# Fitting a nanobody to a pentapeptide repeat protein

The surface we're looking at was made almost entirely of loops, with a little helix at one edge. It mixed acidic and basic side chains with small residues and accessible backbone. It belonged to our target, a pentapeptide repeat-containing protein from Chromatiales, possibly just one domain of it.

Target sequence: MPNEDQLIQFLYHGDFENFNKALEQMASRSIRGANLCGLDLRQLDAAGLDMRDCHLRRSDLRGLDLSTALLDGASIGGAKISGTLFPKNLGAEEINLSLVHGTRLRTIED

Starting nanobody: DVQLQASGGGSVQAGGSLRLSCVASQNINRFYYMGWYRQVPGSQRERVALISKHGTWLAGSVEGRFTISRDNAKNSIYLQMNNLKPEDSAVYYCRAGNNKSYWGQGTQVTVSS

Backbone model:
């Protein structure tokens, strides 16, 4: 079973094939709190992924489908988000606030 | 303690439709997501569709043909499968996830040429 450090190392090396394979073996689909600043994440499979509290400053998120991801407490200051799909519980104002000022994302709880 | 009961599988001709149902023993708002996986003998399970309170995801191979939905009142999710192809033949499993993963028993889908 891959541990959390091995899982994150796949992302640092851009090895999304092995990242996705390792993630499917884990009981929880989570990278909660990971430091992903500056990474090119365009090939990330984020479906159902727990990304709460992740640091995504200046990362490349273009074209990602984050609509089923958990993003509470993540920060996206300076990220590239062209074509990124966000979950319905994040409004455009909150996304823009985090993008411009690096604040942590706050979701609307049902 | 979470039980997921999948149903709705069966045999159908290519081009036909089936609707799968998955009923959870608990309120489905307790899960971060639910979804459908499928498996053919000798292969790993393939993720087909996911749904959360705030979004849906479909695999590229089924996009445009399959639809996932949820009914909170019935603690259920559904997979509507239209324009079925022989390649869709598999055992379909319901999954629910939070800090743990829960799996239902499989339901067989068989699509004849």
């Amino acid at each position: 079973m891959p541990n959390e450090d091995q899982l994150i190392q796949f992302l640092y090396h851009g090895d999304f094939e092995n990242f996705n394979k390792a993630l499917e073996q884990m009981a929880s689909r989570s990278i909660r709190g990971a430091n992903l600043c500056g990474l090119d994440l365009r090939q990330l499979d984020a479906a159902g992924l727990d990304m709460r509290d992740c640091h995504l400053r200046r990362s490349d998120l273009r074209g990602l489908d984050l609509s089923t991801a958990l993003l509470d407490g993540a920060s996206i200051g300076g990220a590239k988000i062209s074509g990124t799909l966000f979950p319905k519980n994040l409004g455009a104002e909150e996304i823009n606030l985090s993008l411009v000022h690096g604040t942590r994302l706050r979701t609307i709880e049902d | 303690d979470v039980q997921l009961q999948a149903s709705g599988g069966g045999s159908v001709q290519a081009g036909g439709s089936l609707r799968l149902s998955c009923v959870a023993s608990q309120n489905i708002n307790r899960f971060y997501y639910m979804g459908w996986y499928r498996q053919v003998p000798g292969s790993q399970r393939e993720r087909v569709a996911l749904i959360s309170k705030h979004g849906t995801w479909l695999a590229g191979s089924v996009e445009g043909r399959f639809t996932i939905s949820r009914d909170n009142a019935k603690n259920s999710i559904y997979l509507q499968m239209n324009n079925l192809k022989p390649e869709d033949s598999a055992v379909y499993y319901c999954r629910a996830g939070n800090n743990k993963s829960y799996w239902g028993q499989g339901t067989q889908v068989t699509v004849s040429s």

Nothing here was measured: the structures and the outcomes were all computed. Numbering runs sequentially along each chain and follows no antibody scheme. Every edit was to the binder, and each candidate was built on the best design so far and compared with it.

At the outset, the binder's CDR1 aromatics, Y32 and Y33, lay against target R52, L70, R29 and G48. CDR2 stretched from target A47 past S67 to the P87–N89 loop. Binder R47, in the framework, and R95, in CDR3, both formed salt bridges to target E24.

## 1. N98→G

We begin in CDR3, where N98→G ranked worse. Asparagine had only grazed target S28, and glycine did the same. Those contacts don't explain the drop, though glycine may have loosened the loop. N98 stayed.

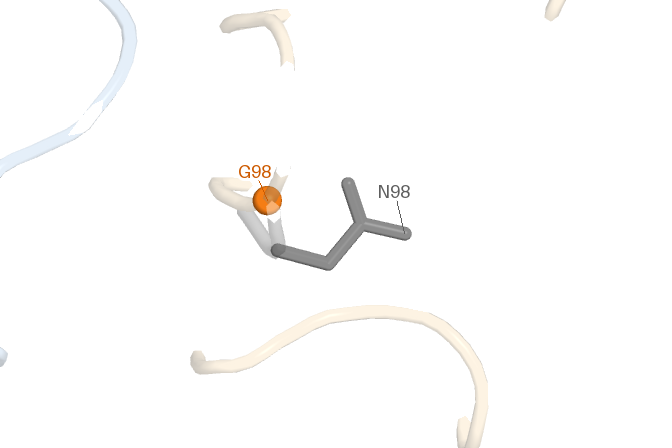
N98→G, with no target residue near enough to draw; close-ups show the old side chain in gray, the new one in orange and target residues in blue. These views use one predicted model apiece and draw its polar contacts as dashes; the text goes by what most predictions agree on, which may be fewer bonds.

## 2. N98→A

N98→A scored below the starting design. Alanine gained a backbone hydrogen bond to target S28, but far away, binder H54 stopped resting against target K88. Perhaps asparagine supported the loop's shape in a way neither smaller residue could, and it was retained.

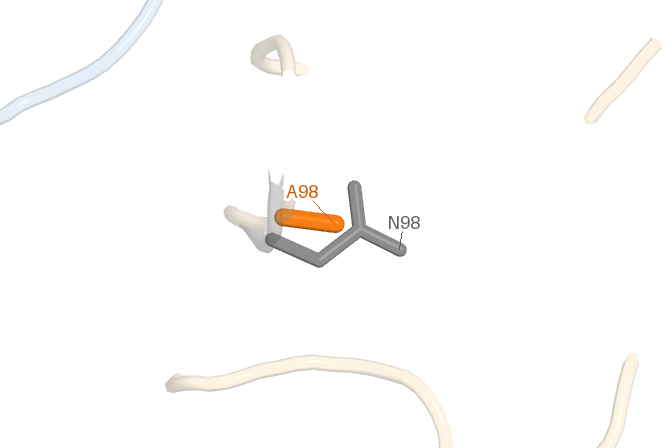
N98→A, with no target residue within drawing range.

## 3. R95→K, K100→A and S101→F

Together, R95→K, K100→A and S101→F in CDR3 ranked far worse, and no reliable complex emerged. R95 had paired with target E24, S101 had hydrogen-bonded to the backbone of target A27, and K100 had hardly touched that residue. Lysine's different reach or phenylalanine's bulk could have been responsible. None was kept.

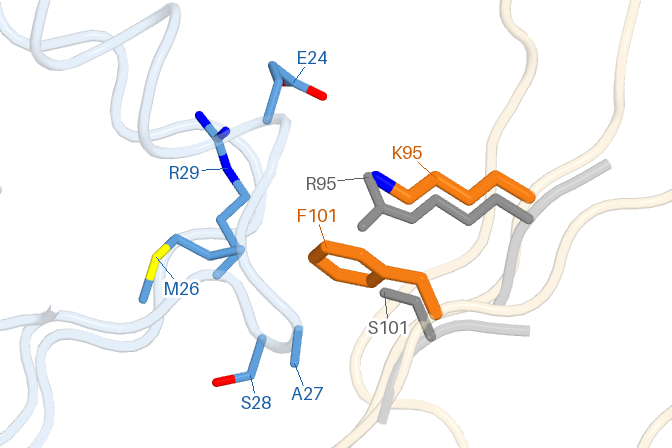
S101→F and R95→K beside target E24, A27 and R29.

## 4. Y33→Q, W57→L and N98→L

With an edit in each CDR, Y33→Q, W57→L and N98→L were predicted to diminish binding greatly. Y33 had covered target R29 and G48, and W57 had covered target A47. Losing both flat rings may have cost too much, but the new placement was too uncertain to tell, and the set was dropped.

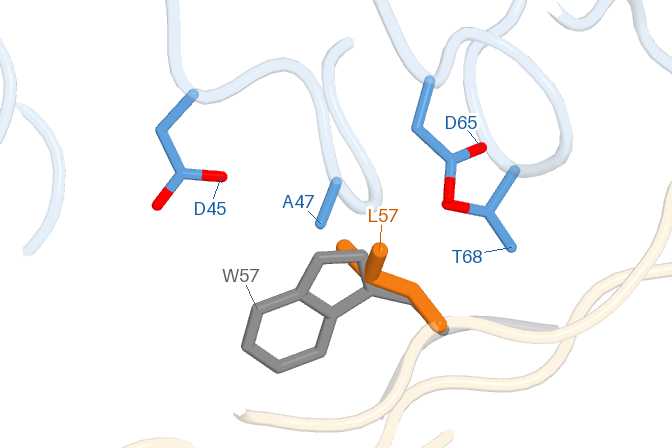
W57→L, overlaid on the earlier design's pose, near target D45, A47, D65 and T68.

## 5. L50→R and G55→Y

In CDR2, L50→R and G55→Y scored far below the starting design, without a trustworthy pose. Leucine had made a nonpolar contact with target A47, and glycine had skimmed target S67 and T68. A charge at the first spot or a ring at the second might have fitted poorly. Both were discarded.

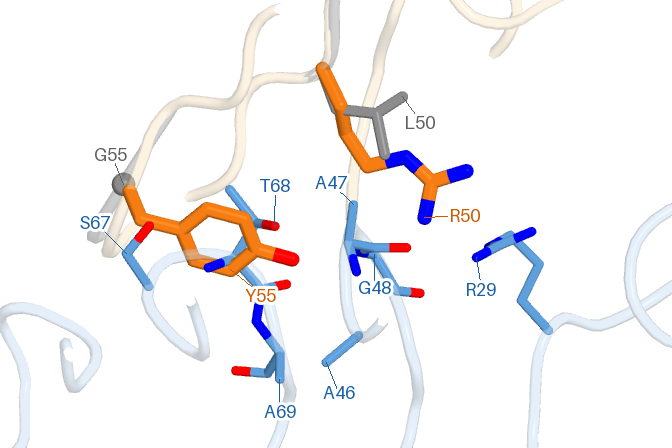
G55→Y and L50→R, laid onto the earlier design's pose, near target R29, A47, S67 and T68.

## 6. Y32→W

The CDR1 edit Y32→W was predicted to bind much more tightly. Tyrosine had hydrogen-bonded to target R52 and leaned on target L70. Tryptophan gave up that bond, kept L70 and extended over target D50. The broader ring seems to have been worth more than the hydroxyl, and this became the best design so far.

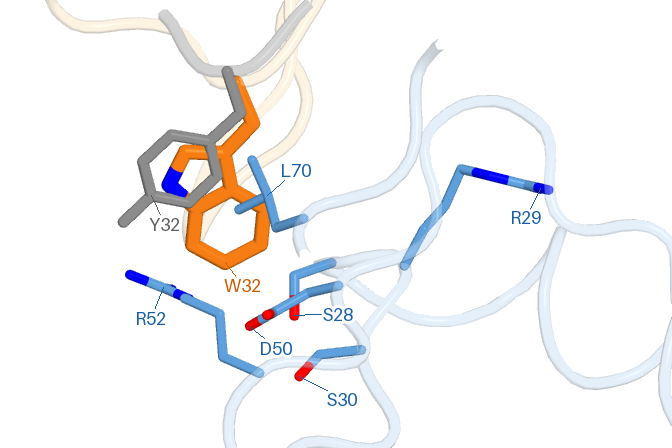
Y32→W among target D50, R52 and L70.

## 7. R95→H and N99→S

Back in CDR3, R95→H with N99→S ranked far worse. Histidine, shorter and mostly neutral, made no lasting contact where arginine had bridged to target E24. Serine brushed target A27 and S28 just as asparagine had. That points toward the lost salt bridge, without isolating it. Neither edit was kept.

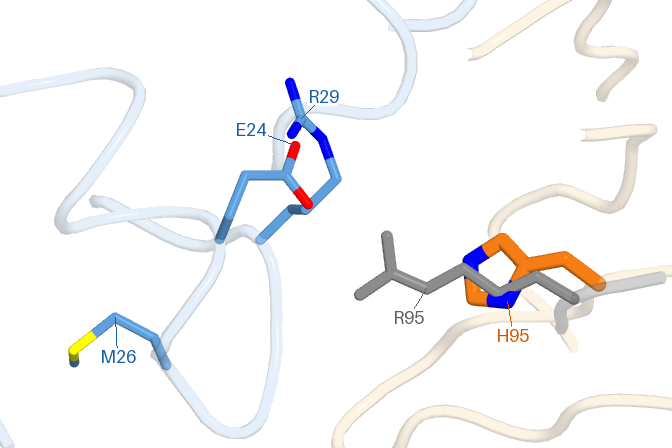
R95→H facing target E24, M26 and R29.

## 8. K53→R

K53→R in CDR2 was predicted to be harmless, ranking about the same. Lysine had hovered by target E109 and D110, and arginine formed a salt bridge with D110. A bridge at the chain's end, probably mobile and well solvated, may be worth little. K53 remained.

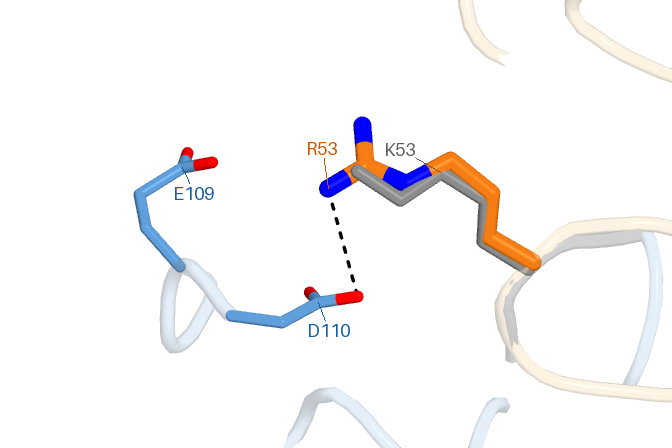
K53→R next to target E109 and D110.

## 9. K53→H, R95→Q and N99→V

The combination of K53→H, R95→Q and N99→V was predicted to be very harmful, and it yielded no dependable complex. Binder K53 and N99 had been only marginal contacts, so suspicion falls on R95: neutral glutamine could not replace its salt bridge to target E24. All were set aside.

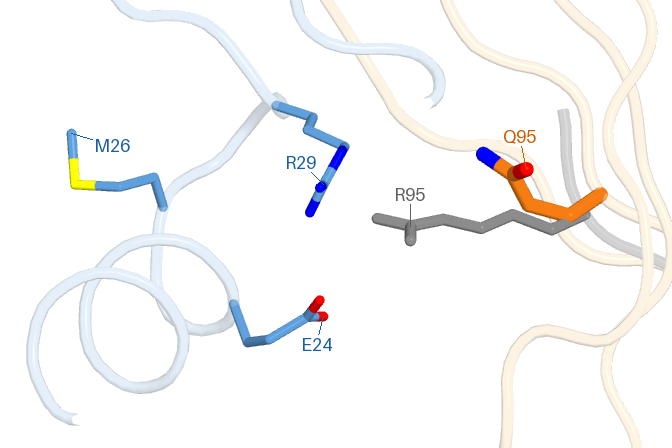
R95→Q near target E24, M26 and R29.

## 10. H54→G and N99→S

H54→G in CDR2 and N99→S in CDR3 ranked better. Histidine had pressed against target P87, K88 and N89 and hydrogen-bonded to N89; glycine kept only the backbone-to-backbone bond with K88. Meanwhile, binder G55 gained a backbone bond with target S67, and binder W32 settled against target R52.

Removing the ring may have let the binder seat more closely, although serine, still only brushing target A27 and S28, could have contributed. Both edits were carried forward.

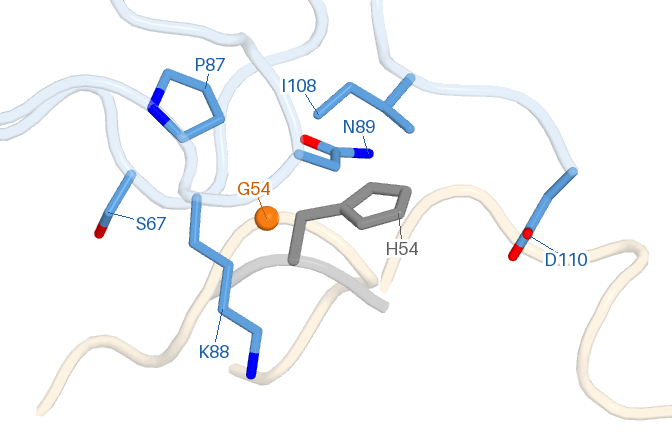
H54→G beside target S67, P87, K88 and N89.

## 11. L50→Y and W57→A

Within CDR2, L50→Y and W57→A scored far below the best design so far. Tyrosine spread beyond leucine's contact with target A47 to reach R29 and G48, while alanine all but lost tryptophan's hold on A47. Crowding at one position or a gap at the other could explain it. The pair was dropped.

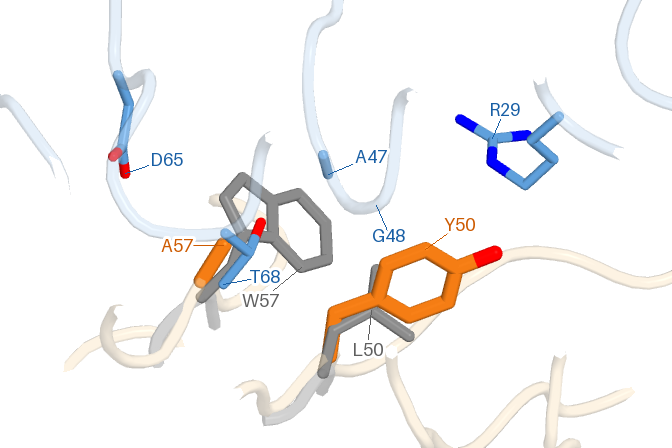
L50→Y and W57→A around target R29, A47, G48, D65 and T68.

## 12. W32→K, R95→H and S99→F

This candidate, with W32→K, R95→H and S99→F, was predicted to bind far more weakly. Lysine kept tryptophan's contact with target L70 but lost D50 and put a positive charge beside target R52, a likely repulsion. Histidine made no steady contact, and binder Y33 came away from target R29 and G48. Phenylalanine did reach target R52, but none of the edits survived.

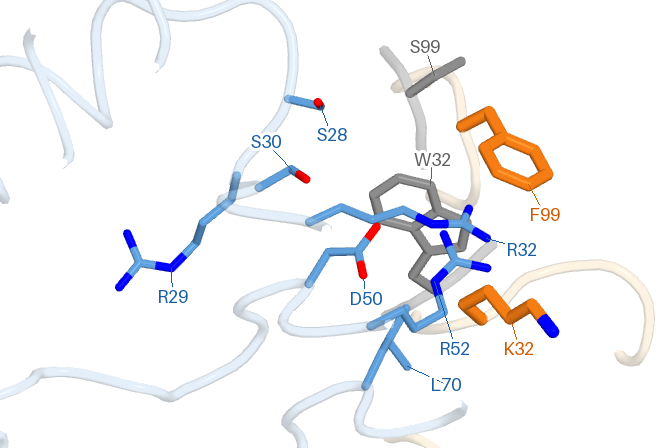
W32→K and S99→F near target S28, D50, R52 and L70.

## 13. S52→A, W57→N and S99→Y

S52→A and W57→N in CDR2, with S99→Y in CDR3, were predicted to boost binding. Alanine rested on target T68 as serine had, and tyrosine stayed at the fringe of target A27 and S28. Asparagine preserved tryptophan's contact with target A47 and added a hydrogen bond to target D65. An amide suits that acidic neighbour, making it a plausible but unproven source of the gain. All three went forward.

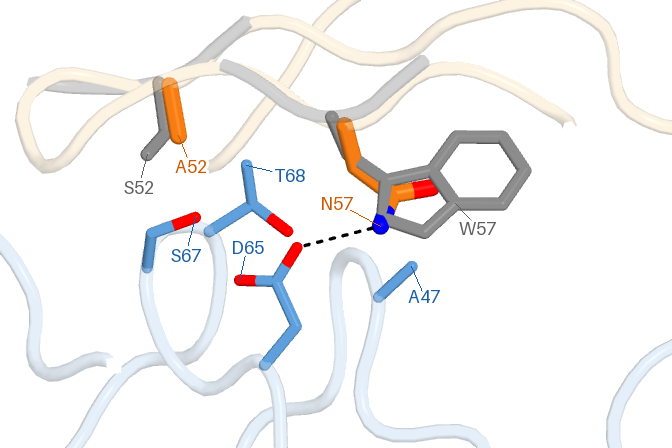
W57→N and S52→A beside target A47, D65, S67 and T68.

## 14. G54→Y

On its own, G54→Y ranked far worse. Tyrosine kept the backbone bond with target K88, lay against P87 through N89, and hydrogen-bonded to the backbone of target D110. Yet binder G55 lost its bond with target S67, and binder W32 left target R52. Local gains apparently came at the expense of the wider fit, so glycine stayed.

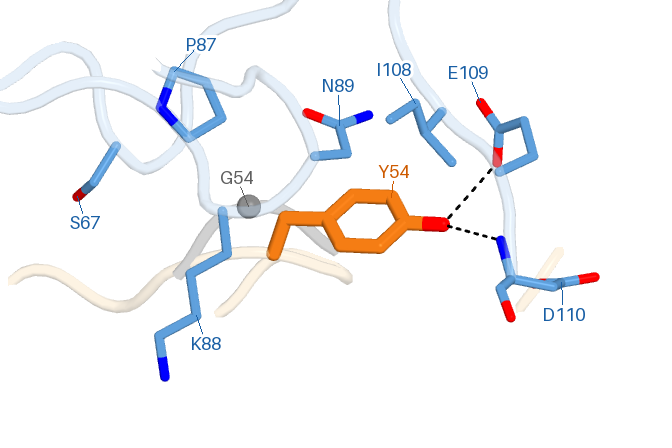
G54→Y among target S67, P87, K88, N89 and D110.

## 15. G54→N and Y99→F

Pairing G54→N with Y99→F was predicted to be strongly harmful. Phenylalanine, like tyrosine, scarcely met the target. Asparagine added contact with target P87 through N89, but the same links from binder G55 to target S67 and binder W32 to target R52 disappeared. Even a modest side chain seemed too much here, and neither edit was adopted.

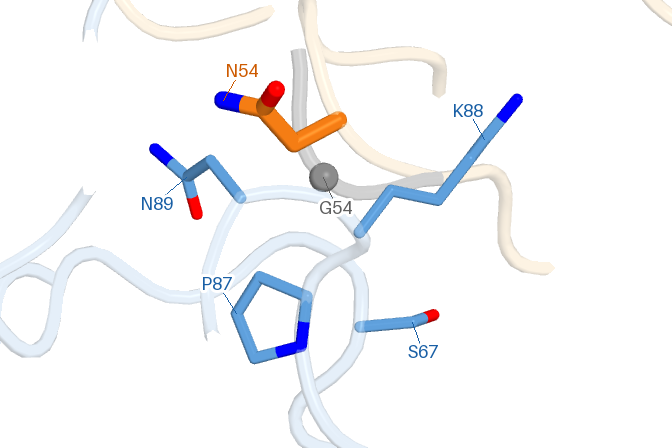
G54→N near target S67, P87, K88 and N89.

## 16. Y33→F, A52→V and K53→G

Y33→F, A52→V and K53→G together scored far below the best design so far and could not be placed with confidence. The edits took a hydroxyl from the ring covering target R29 and G48, added branching beside target T68, and removed the salt bridge K53 by then made with target E109. Their effects could not be separated, and all were discarded.

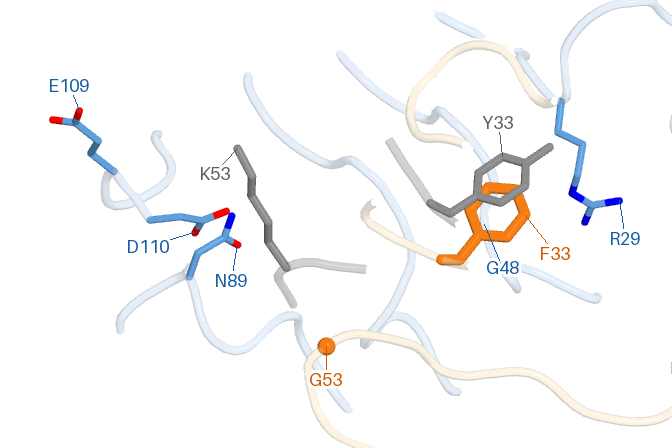
Y33→F and K53→G with target R29, G48, E109 and D110.

## 17. G54→K and N57→K

Two lysines in CDR2, G54→K and N57→K, ranked far worse. K54 formed a salt bridge with target D110, and K57 replaced asparagine's hydrogen bond to target D65 with another. However, the backbone bond to target K88 went, as did those from binder G55 and T56 to target S67. The charges matched, but the long side chains probably displaced the loop. Neither was kept.

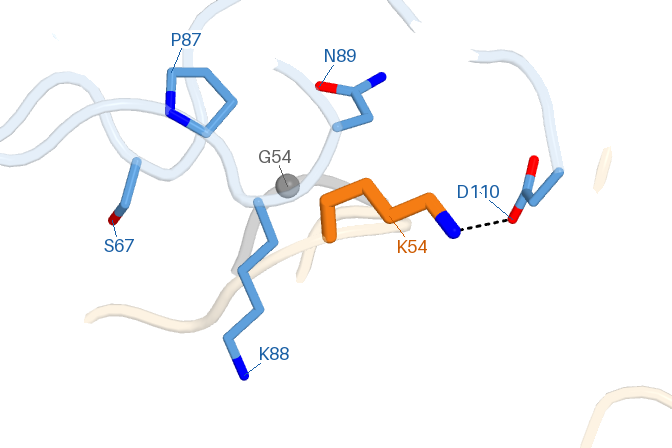
G54→K beside target S67, K88, N89 and D110.

## 18. Y99→L, K100→L and S101→M

In CDR3, Y99→L, K100→L and S101→M scored below the best design so far. The leucines stayed as peripheral to target A27 and S28 as their predecessors, and methionine preserved serine's backbone bond with A27. The contacts offer no clear explanation, and the edits were dropped.

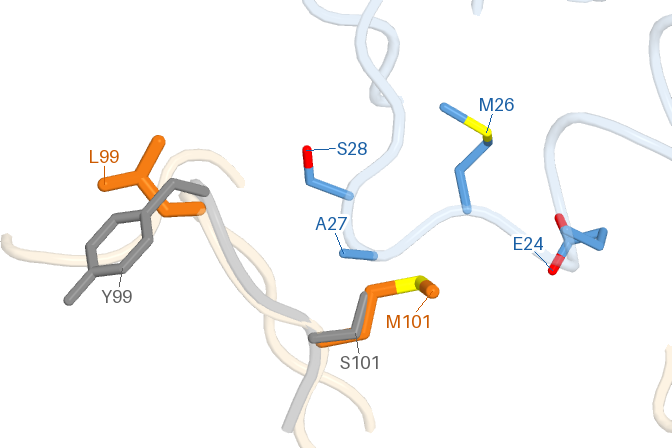
S101→M and Y99→L near target E24, M26, A27 and S28.

## What this target wants

The best design overall was candidate 13. It ranked far better than the start, had a confidently predicted interface, and carried Y32→W, S52→A, H54→G, W57→N and N99→Y.

Final nanobody: DVQLQASGGGSVQAGGSLRLSCVASQNINRFWYMGWYRQVPGSQRERVALIAKGGTNLAGSVEGRFTISRDNAKNSIYLQMNNLKPEDSAVYYCRAGNYKSYWGQGTQVTVSS

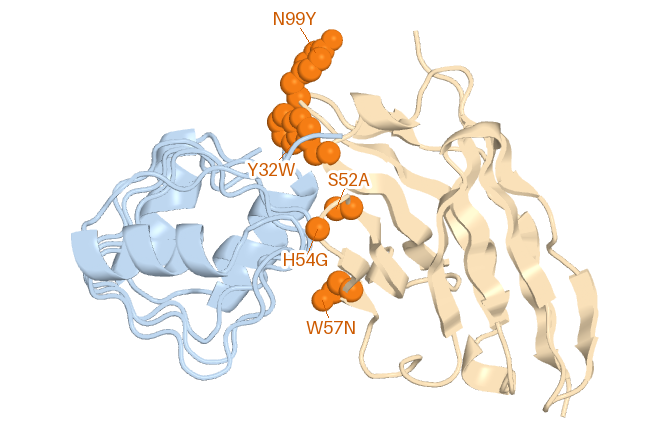
The whole final complex, with the target in pale blue, the binder in pale orange and side chains that differ from the start as orange spheres.

So what did the predictions favor? The clearest preferences were a broad aromatic at binder position 32, across target D50, R52 and L70, and glycine at 54, apparently leaving CDR2 room to bond through its backbone with target S67 and K88.

They also favored keeping binder R95 opposite target E24, Y33 over target R29 and G48, and L50 against target A47, although these were only ever replaced alongside other edits. A small residue at 52 and an amide at 57, facing target D65, belonged to an improving combination. Position 53 accepted lysine or arginine, while 98 preferred asparagine to glycine or alanine. Binder R47 and S101 completed the interface, with a salt bridge to target D45 and a backbone bond to target A27.

The predictions argued against a side chain at 54 and, less directly, a positive charge at 32. Above all, they argued against gaining contacts or salt bridges at the price of CDR2's backbone hydrogen bonds.